Editing a nanobody against TusB

The target is the sulfurtransferase complex subunit TusB from Acinetobacter qingfengensis.

Target sequence: MQNFDQLFILQCNYHRITKMLDELTAIAEHTAQIVLIEDAVFALNHPKIAAFKNIAILSSDAHLLSTPIESTVRYIDYDELADFIAHAKKVITWK

Starting nanobody, numbered sequentially along the chain: QVQLQESGGGLVQAGGSLRLSCAASGSTLSIYGVGWYRQAPGKEREFVAGISWYGSTRYADSVKGRFTISRDNDTVYLQMNSLKPEDTAVYYCAASRISSSGSRGKYDYWGQGTQVTVSS

All structures and outcomes here are computed predictions, not experimental measurements.

Round 1 combines Y54L in the nanobody's CDR2 loop with R97T and S99T in CDR3. Predicted binding affinity following these edits turns out lower. In the starting design, binder Tyr54 rests against target Met1, Glu80 and Phe84. Binder Arg97 hydrogen-bonds to the backbone of target Val73 and lies against Tyr75, while binder Ser99 only grazes the target. The variant cannot be placed reliably. Losing an aromatic ring and arginine's long reach could both matter, but their effects cannot be separated. The starting design remains the current lead.

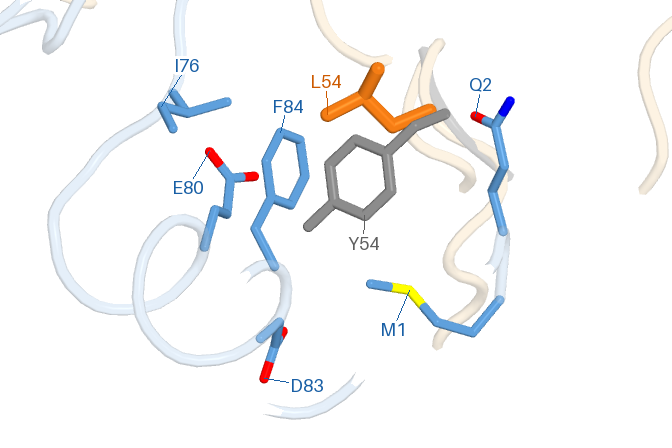
Y54L laid onto the starting pose near target Met1, Glu80 and Phe84, with the old side chain gray, the new one orange and target residues blue. The close-ups each come from a single predicted structure, whose polar contacts are dashed; the text counts only contacts that most of the models share.

Round 2 pairs W53Y in CDR2 with I98V in CDR3. The model estimates that the pair boosts binding. Binder Trp53 lies against target Ala56, Arg74, Ile76 and Phe84 and hydrogen-bonds to the Tyr75 backbone, whereas the smaller Tyr53 keeps only Arg74. Binder Val98, though shorter than isoleucine, extends its contacts from target Ser59 to Tyr75 and Ile76.

The pose also shifts. Binder Ser52 gains a hydrogen bond to target Glu80, binder Tyr54 reaches target Arg74, and binder Gly55 forms a backbone hydrogen bond with target Met1. In exchange, binder Ile31 leaves target Ser71 and Thr72, and binder Arg97 loses its bond to target Val73. Smaller side chains may let the loops settle more favorably, though neither edit can be credited alone. Both enter the current lead.

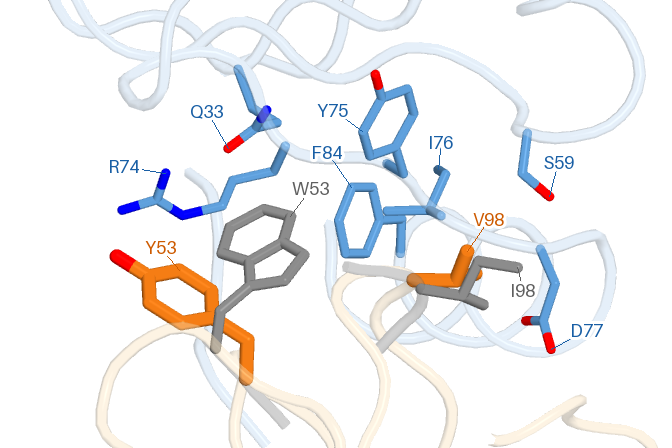
W53Y and I98V with target Ser59, Arg74, Tyr75, Ile76 and Phe84.

Round 3 makes V98M and G105D, both in CDR3. As a variant of the current lead, this design is predicted to be a much weaker binder, and it has no dependable pose. Methionine is longer and more flexible than valine and may fit poorly against target Ser59, Tyr75 and Ile76. Binder Gly105 sits at the edge of target Asp77, so an aspartate there could bring like charges together. Either edit could be responsible, and both are dropped.

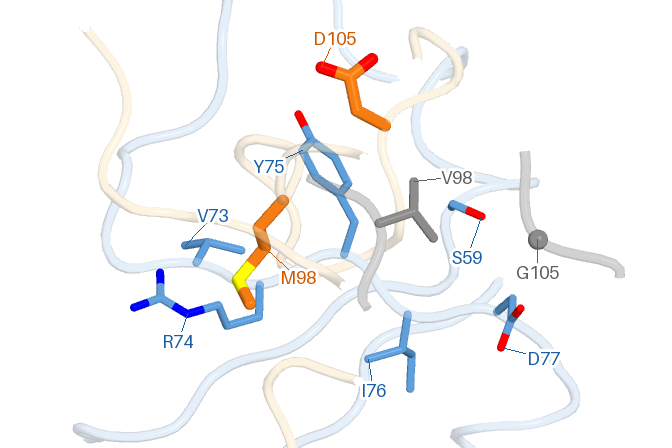
V98M and G105D laid onto the earlier pose near target Ser59, Tyr75, Ile76 and Asp77.

Round 4 tests S99R in CDR3. Predicted affinity following this edit turns out far lower. Binder Ser99 forms a backbone-to-backbone hydrogen bond with Tyr75, on a target strand, and with arginine no convincing pose emerges. A positive charge might seem to suit the acidic residues nearby, but a backbone bond requires close approach, which a bulky side chain may prevent. Serine stays.

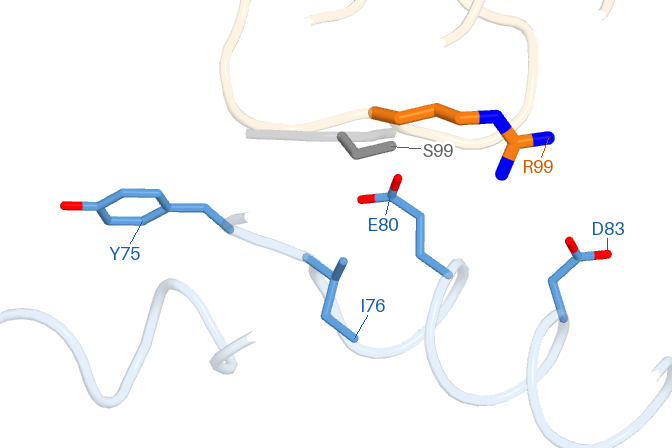
S99R with target Tyr75, Ile76, Glu80 and Asp83.

Round 5 tests Y54W in CDR2. The model estimates that it sharply diminishes binding. Binder Tyr54 sits among target Met1, Gln2, Arg74, Glu80 and Phe84, and its backbone hydrogen-bonds to that of Gln2. The tryptophan variant's placement is uncertain. The larger ring system may be hard to accommodate in such a surrounded position, and the edit is set aside.

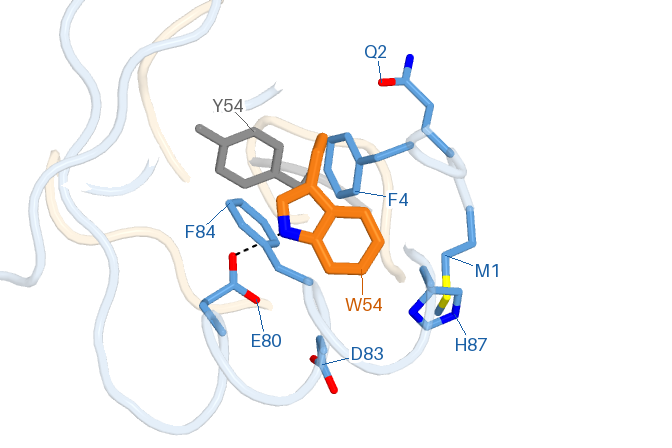
Y54W with target Met1, Gln2, Glu80 and Phe84.

Round 6 combines V98N and S103K in CDR3. This variant of the current lead is expected to bind far more weakly, and its pose is unresolved. Asparagine puts a polar amide where binder Val98 offers a nonpolar surface to target Tyr75 and Ile76, which is a plausible cost. Binder Ser103 has no steady target contact, although a lysine there could still affect the loop. Neither edit is kept.

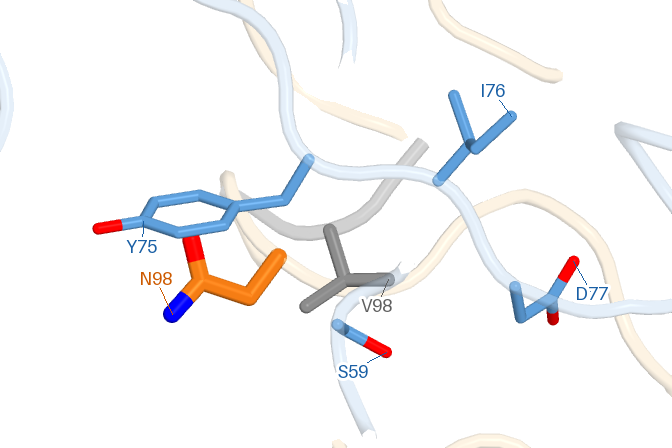
V98N laid onto the earlier pose near target Ser59, Tyr75, Ile76 and Asp77.

Round 7 introduces S56Y in CDR2. Predicted affinity following this edit turns out higher. Binder Ser56 touches only target Asp83, to which it hydrogen-bonds. Tyr56 spreads across Glu80, Asp83, Phe84 and His87 on a target helix, reaches Met1 and Gln2 at the target's N-terminus, and hydrogen-bonds to the Gln2 backbone. Binder Tyr54 and Gly55 give up their interactions with target Met1.

Tyrosine offers both a broad ring for packing and a hydroxyl for hydrogen bonding, which probably suits this mixed polar and nonpolar surface. Because the edit is made alone, the gain can be assigned to it. S56Y joins the current lead.

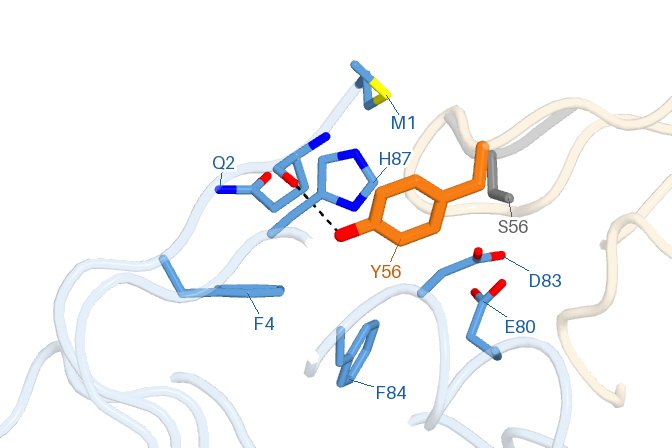
S56Y with target Met1, Gln2, Glu80, Asp83, Phe84 and His87.

Round 8 pairs Y53F with Y56S in CDR2. The model estimates that they diminish binding. Binder Phe53 lies against target Arg74 just as tyrosine does, while Ser56 retreats to a hydrogen bond with target Asp83. Binder Tyr54 regains target Met1 but loses its packing against Gln2. Given round 7, removing the ring at position 56 is the likelier cause, and the value of the Tyr53 hydroxyl remains open. The current lead keeps both tyrosines.

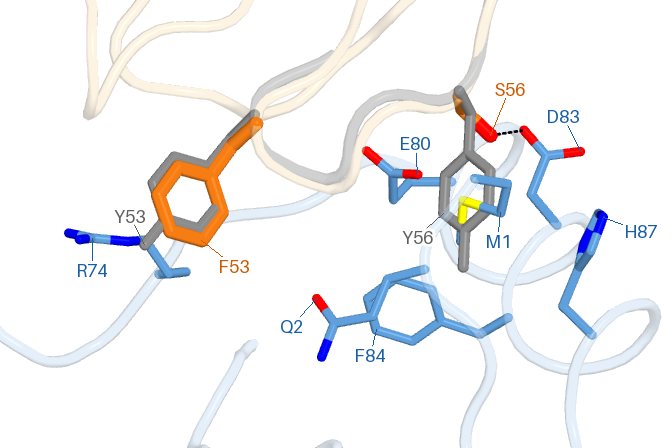
Y56S and Y53F with target Gln2, Arg74, Asp83, Phe84 and His87.

Round 9 makes R58K in CDR2. As a variant of the current lead, it is predicted to be about equally effective. Lysine preserves the salt bridge that binder Arg58 makes with target Asp83, and elsewhere binder Ile31 loses touch with target Arg74. The position seems to accept either long, positively charged side chain. With no clear gain, arginine stays.

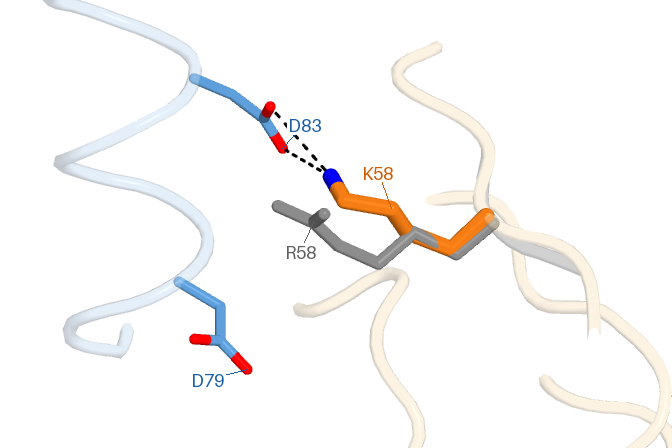
R58K with target Asp79 and Asp83.

Round 10 tests V98L in CDR3. Predicted affinity following this edit turns out much lower. In the current lead, binder Val98 nestles against target Ser59, Tyr75, Ile76 and Asp77, while leucine retains only Tyr75. Both residues are hydrophobic, so shape is the likely difference: valine branches right next to the backbone, and leucine carries its bulk farther out. Valine is retained.

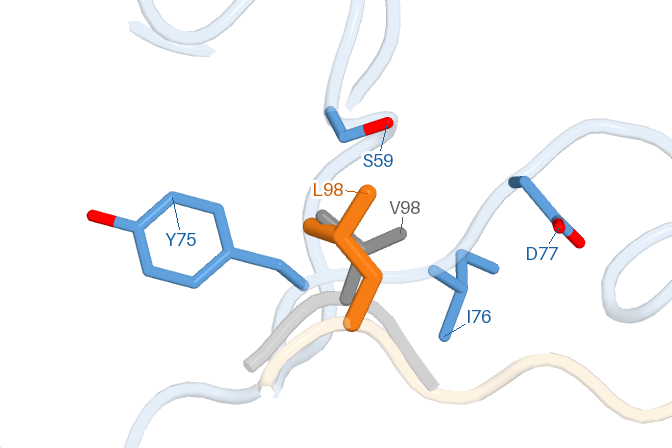
V98L with target Ser59, Tyr75, Ile76 and Asp77.

Round 11 combines S52W and Y56N in CDR2. The model estimates that they greatly diminish binding, and it finds no reliable pose. Tryptophan removes the hydroxyl with which binder Ser52 bonds to target Glu80, and adds considerable bulk. Asparagine is probably too small to span the helix and N-terminus as binder Tyr56 does. The loss cannot be divided between the edits, and both are discarded.

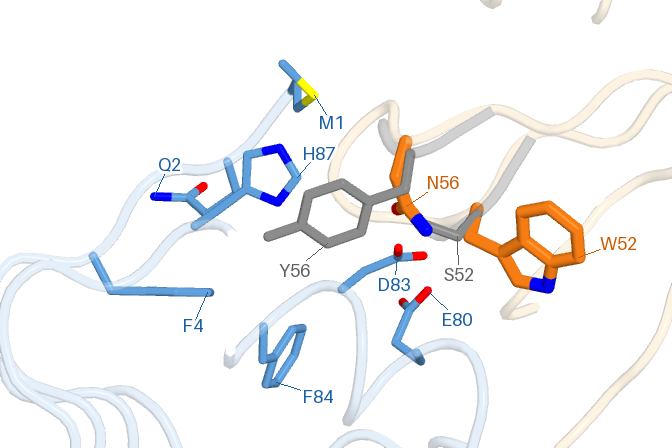
Y56N and S52W laid onto the earlier pose near target Gln2, Glu80, Asp83, Phe84 and His87.

Round 12 pairs Y54L in CDR2 with V98L in CDR3. This variant of the current lead is predicted to be a far weaker binder, with no trustworthy placement. Leucine at 54 removes the ring lying against target Gln2, Arg74, Glu80 and Phe84. However, V98L alone already brings a large predicted loss in round 10, so this result says little about Y54L itself. The current lead is unchanged.

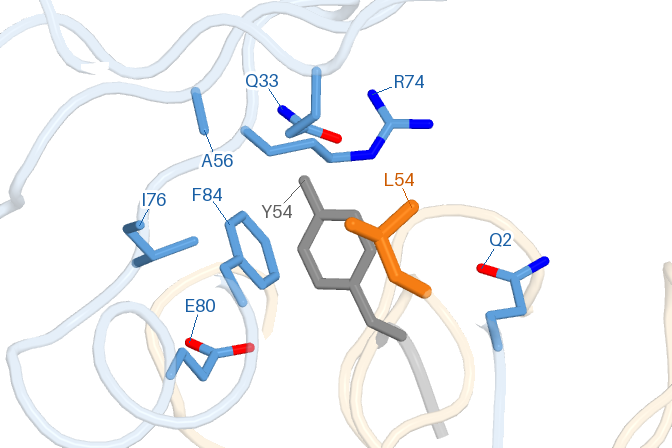
Y54L with target Gln2, Arg74, Glu80 and Phe84.

Round 13 tries V98Y in CDR3. Predicted affinity following this edit turns out far lower. Like leucine, tyrosine keeps contact with target Tyr75 but loses Ser59, Ile76 and Asp77. A larger side chain can therefore touch less of the target, perhaps because it cannot tuck into the space valine occupies. The edit is not kept.

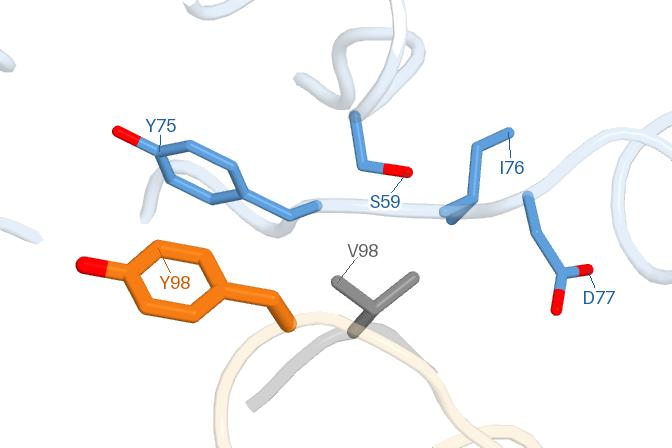
V98Y with target Ser59, Tyr75, Ile76 and Asp77.

Round 14 makes Y56R in CDR2 and R104K in CDR3. The model estimates that they strongly diminish binding, and the pose becomes uncertain. Arginine at 56 could in principle pair with target Glu80 or Asp83, but it gives up the aromatic packing of tyrosine. Lysine at 104 keeps the charge with which binder Arg104 forms a salt bridge to target Asp79, yet changes its reach and geometry. Earlier rounds cast suspicion on Y56R without clearing R104K, and neither is carried forward.

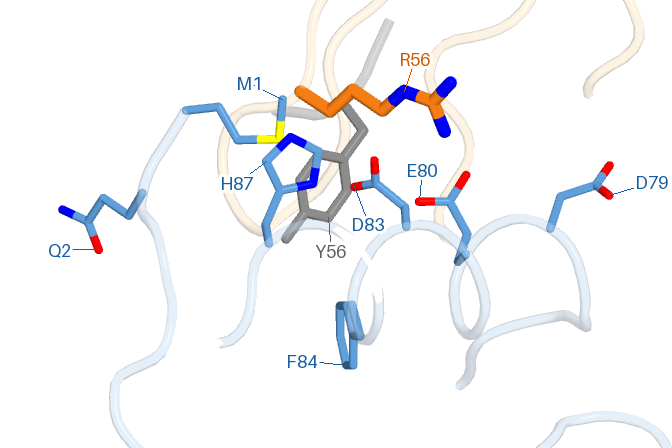
Y56R with target Gln2, Glu80, Asp83, Phe84 and His87.

Round 15 combines G55L in CDR2 with G102S and S103A in CDR3. As a variant of the current lead, this design is predicted to be a much stronger binder. Binder Gly102 only brushes target Asp79, whereas Ser102 sits against it and forms a hydrogen bond, a natural role for a hydroxyl beside a carboxylate. Binder Leu55, like glycine, hardly touches target Met1, and position 103 still has no steady contact.

The new bond is the most visible explanation, but replacing glycines could also stiffen the loops, and no edit is tested separately. All three enter the current lead.

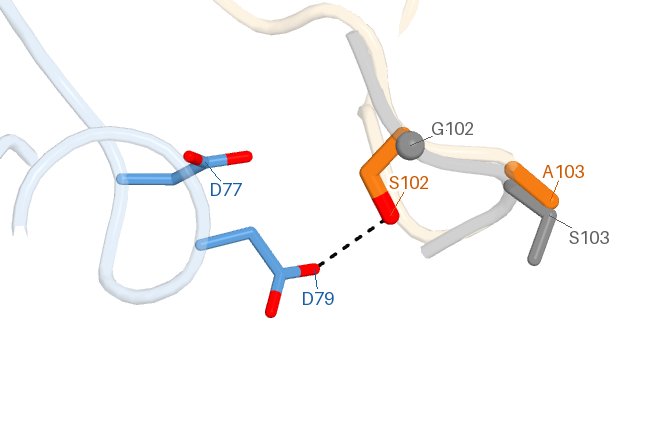
G102S and S103A with target Asp77 and Asp79.

Round 16 applies Y54W to this updated design. Predicted affinity following the edit turns out lower. This time the variant has a defined pose: binder Trp54 keeps the backbone bond to target Gln2 and the contacts of tyrosine, and it adds target Phe4 and Ile76. The contacts do not explain the decline. Together with round 5, this shows tyrosine favored over tryptophan in both settings, and tyrosine stays.

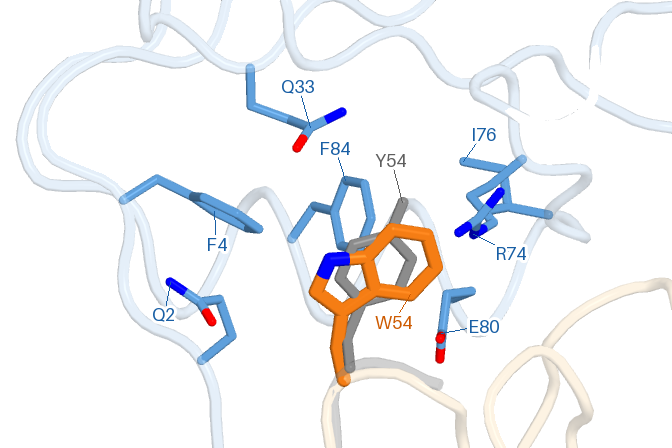
Y54W with target Gln2, Phe4, Arg74, Ile76, Glu80 and Phe84.

Round 17 pairs S101R with S102M in CDR3. The model estimates that they severely diminish binding, leaving no dependable pose. Methionine lacks the hydroxyl that binder Ser102 offers target Asp79. Binder Ser101 only skims target Asp83, and an arginine there might crowd the interface despite its complementary charge. Either change could contribute, and both are dropped.

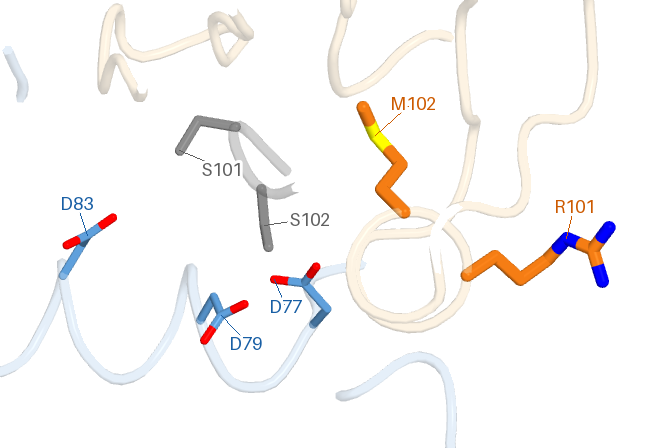
S102M and S101R laid onto the earlier pose near target Asp77, Asp79 and Asp83.

The best design overall comes from round 15 and carries W53Y, G55L, S56Y, I98V, G102S and S103A. It is predicted to bind far better than the starting nanobody, and its interface is modelled with confidence.

Final sequence: QVQLQESGGGLVQAGGSLRLSCAASGSTLSIYGVGWYRQAPGKEREFVAGISYYLYTRYADSVKGRFTISRDNDTVYLQMNSLKPEDTAVYYCAASRVSSSSARGKYDYWGQGTQVTVSS

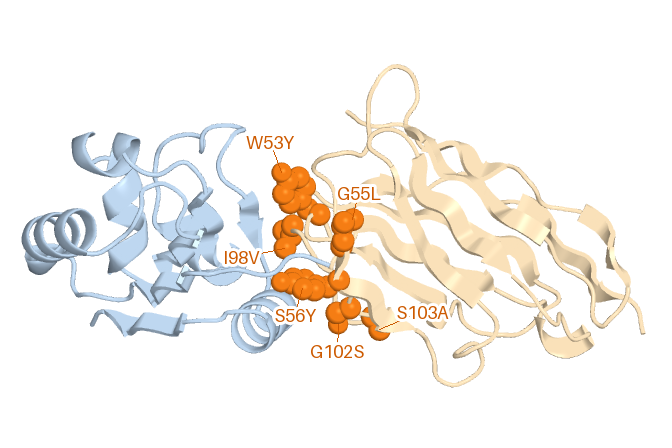
The whole final complex, with the target pale blue, the binder pale orange and side chains that differ from the start as orange spheres.

Against TusB, the predictions favor an aromatic CDR2 and a CDR3 with compact side chains from position 98 to 103. Binder Tyr54 and Tyr56 cover the target's N-terminus and the helix around Glu80 and Phe84, while binder Tyr53 and Ile31 rest against target Arg74. At binder position 98, they favor a small, branched valine beside target Ser59, Tyr75 and Ile76, with Ser99 next door holding the backbone bond to Tyr75.

The target's acidic residues are met by small hydrogen-bond donors and well-placed positive charges. Binder Ser52 and Ser99 bond to target Glu80, binder Ser100 to target Asp77, and binder Ser102 to target Asp79. Binder Arg104 forms a salt bridge with target Asp79, and either arginine or lysine at 58 pairs with target Asp83. Binder Arg97 remains near the like-charged target Arg74, a possible weak point that no edit tests alone.

The predictions argue against leucine or tyrosine at 98, arginine at 99, tryptophan at 54, and giving up the tyrosine at 56. Added bulk or positive charge is no general remedy on this surface, where the favored designs keep small side chains wherever the loops approach the target closely.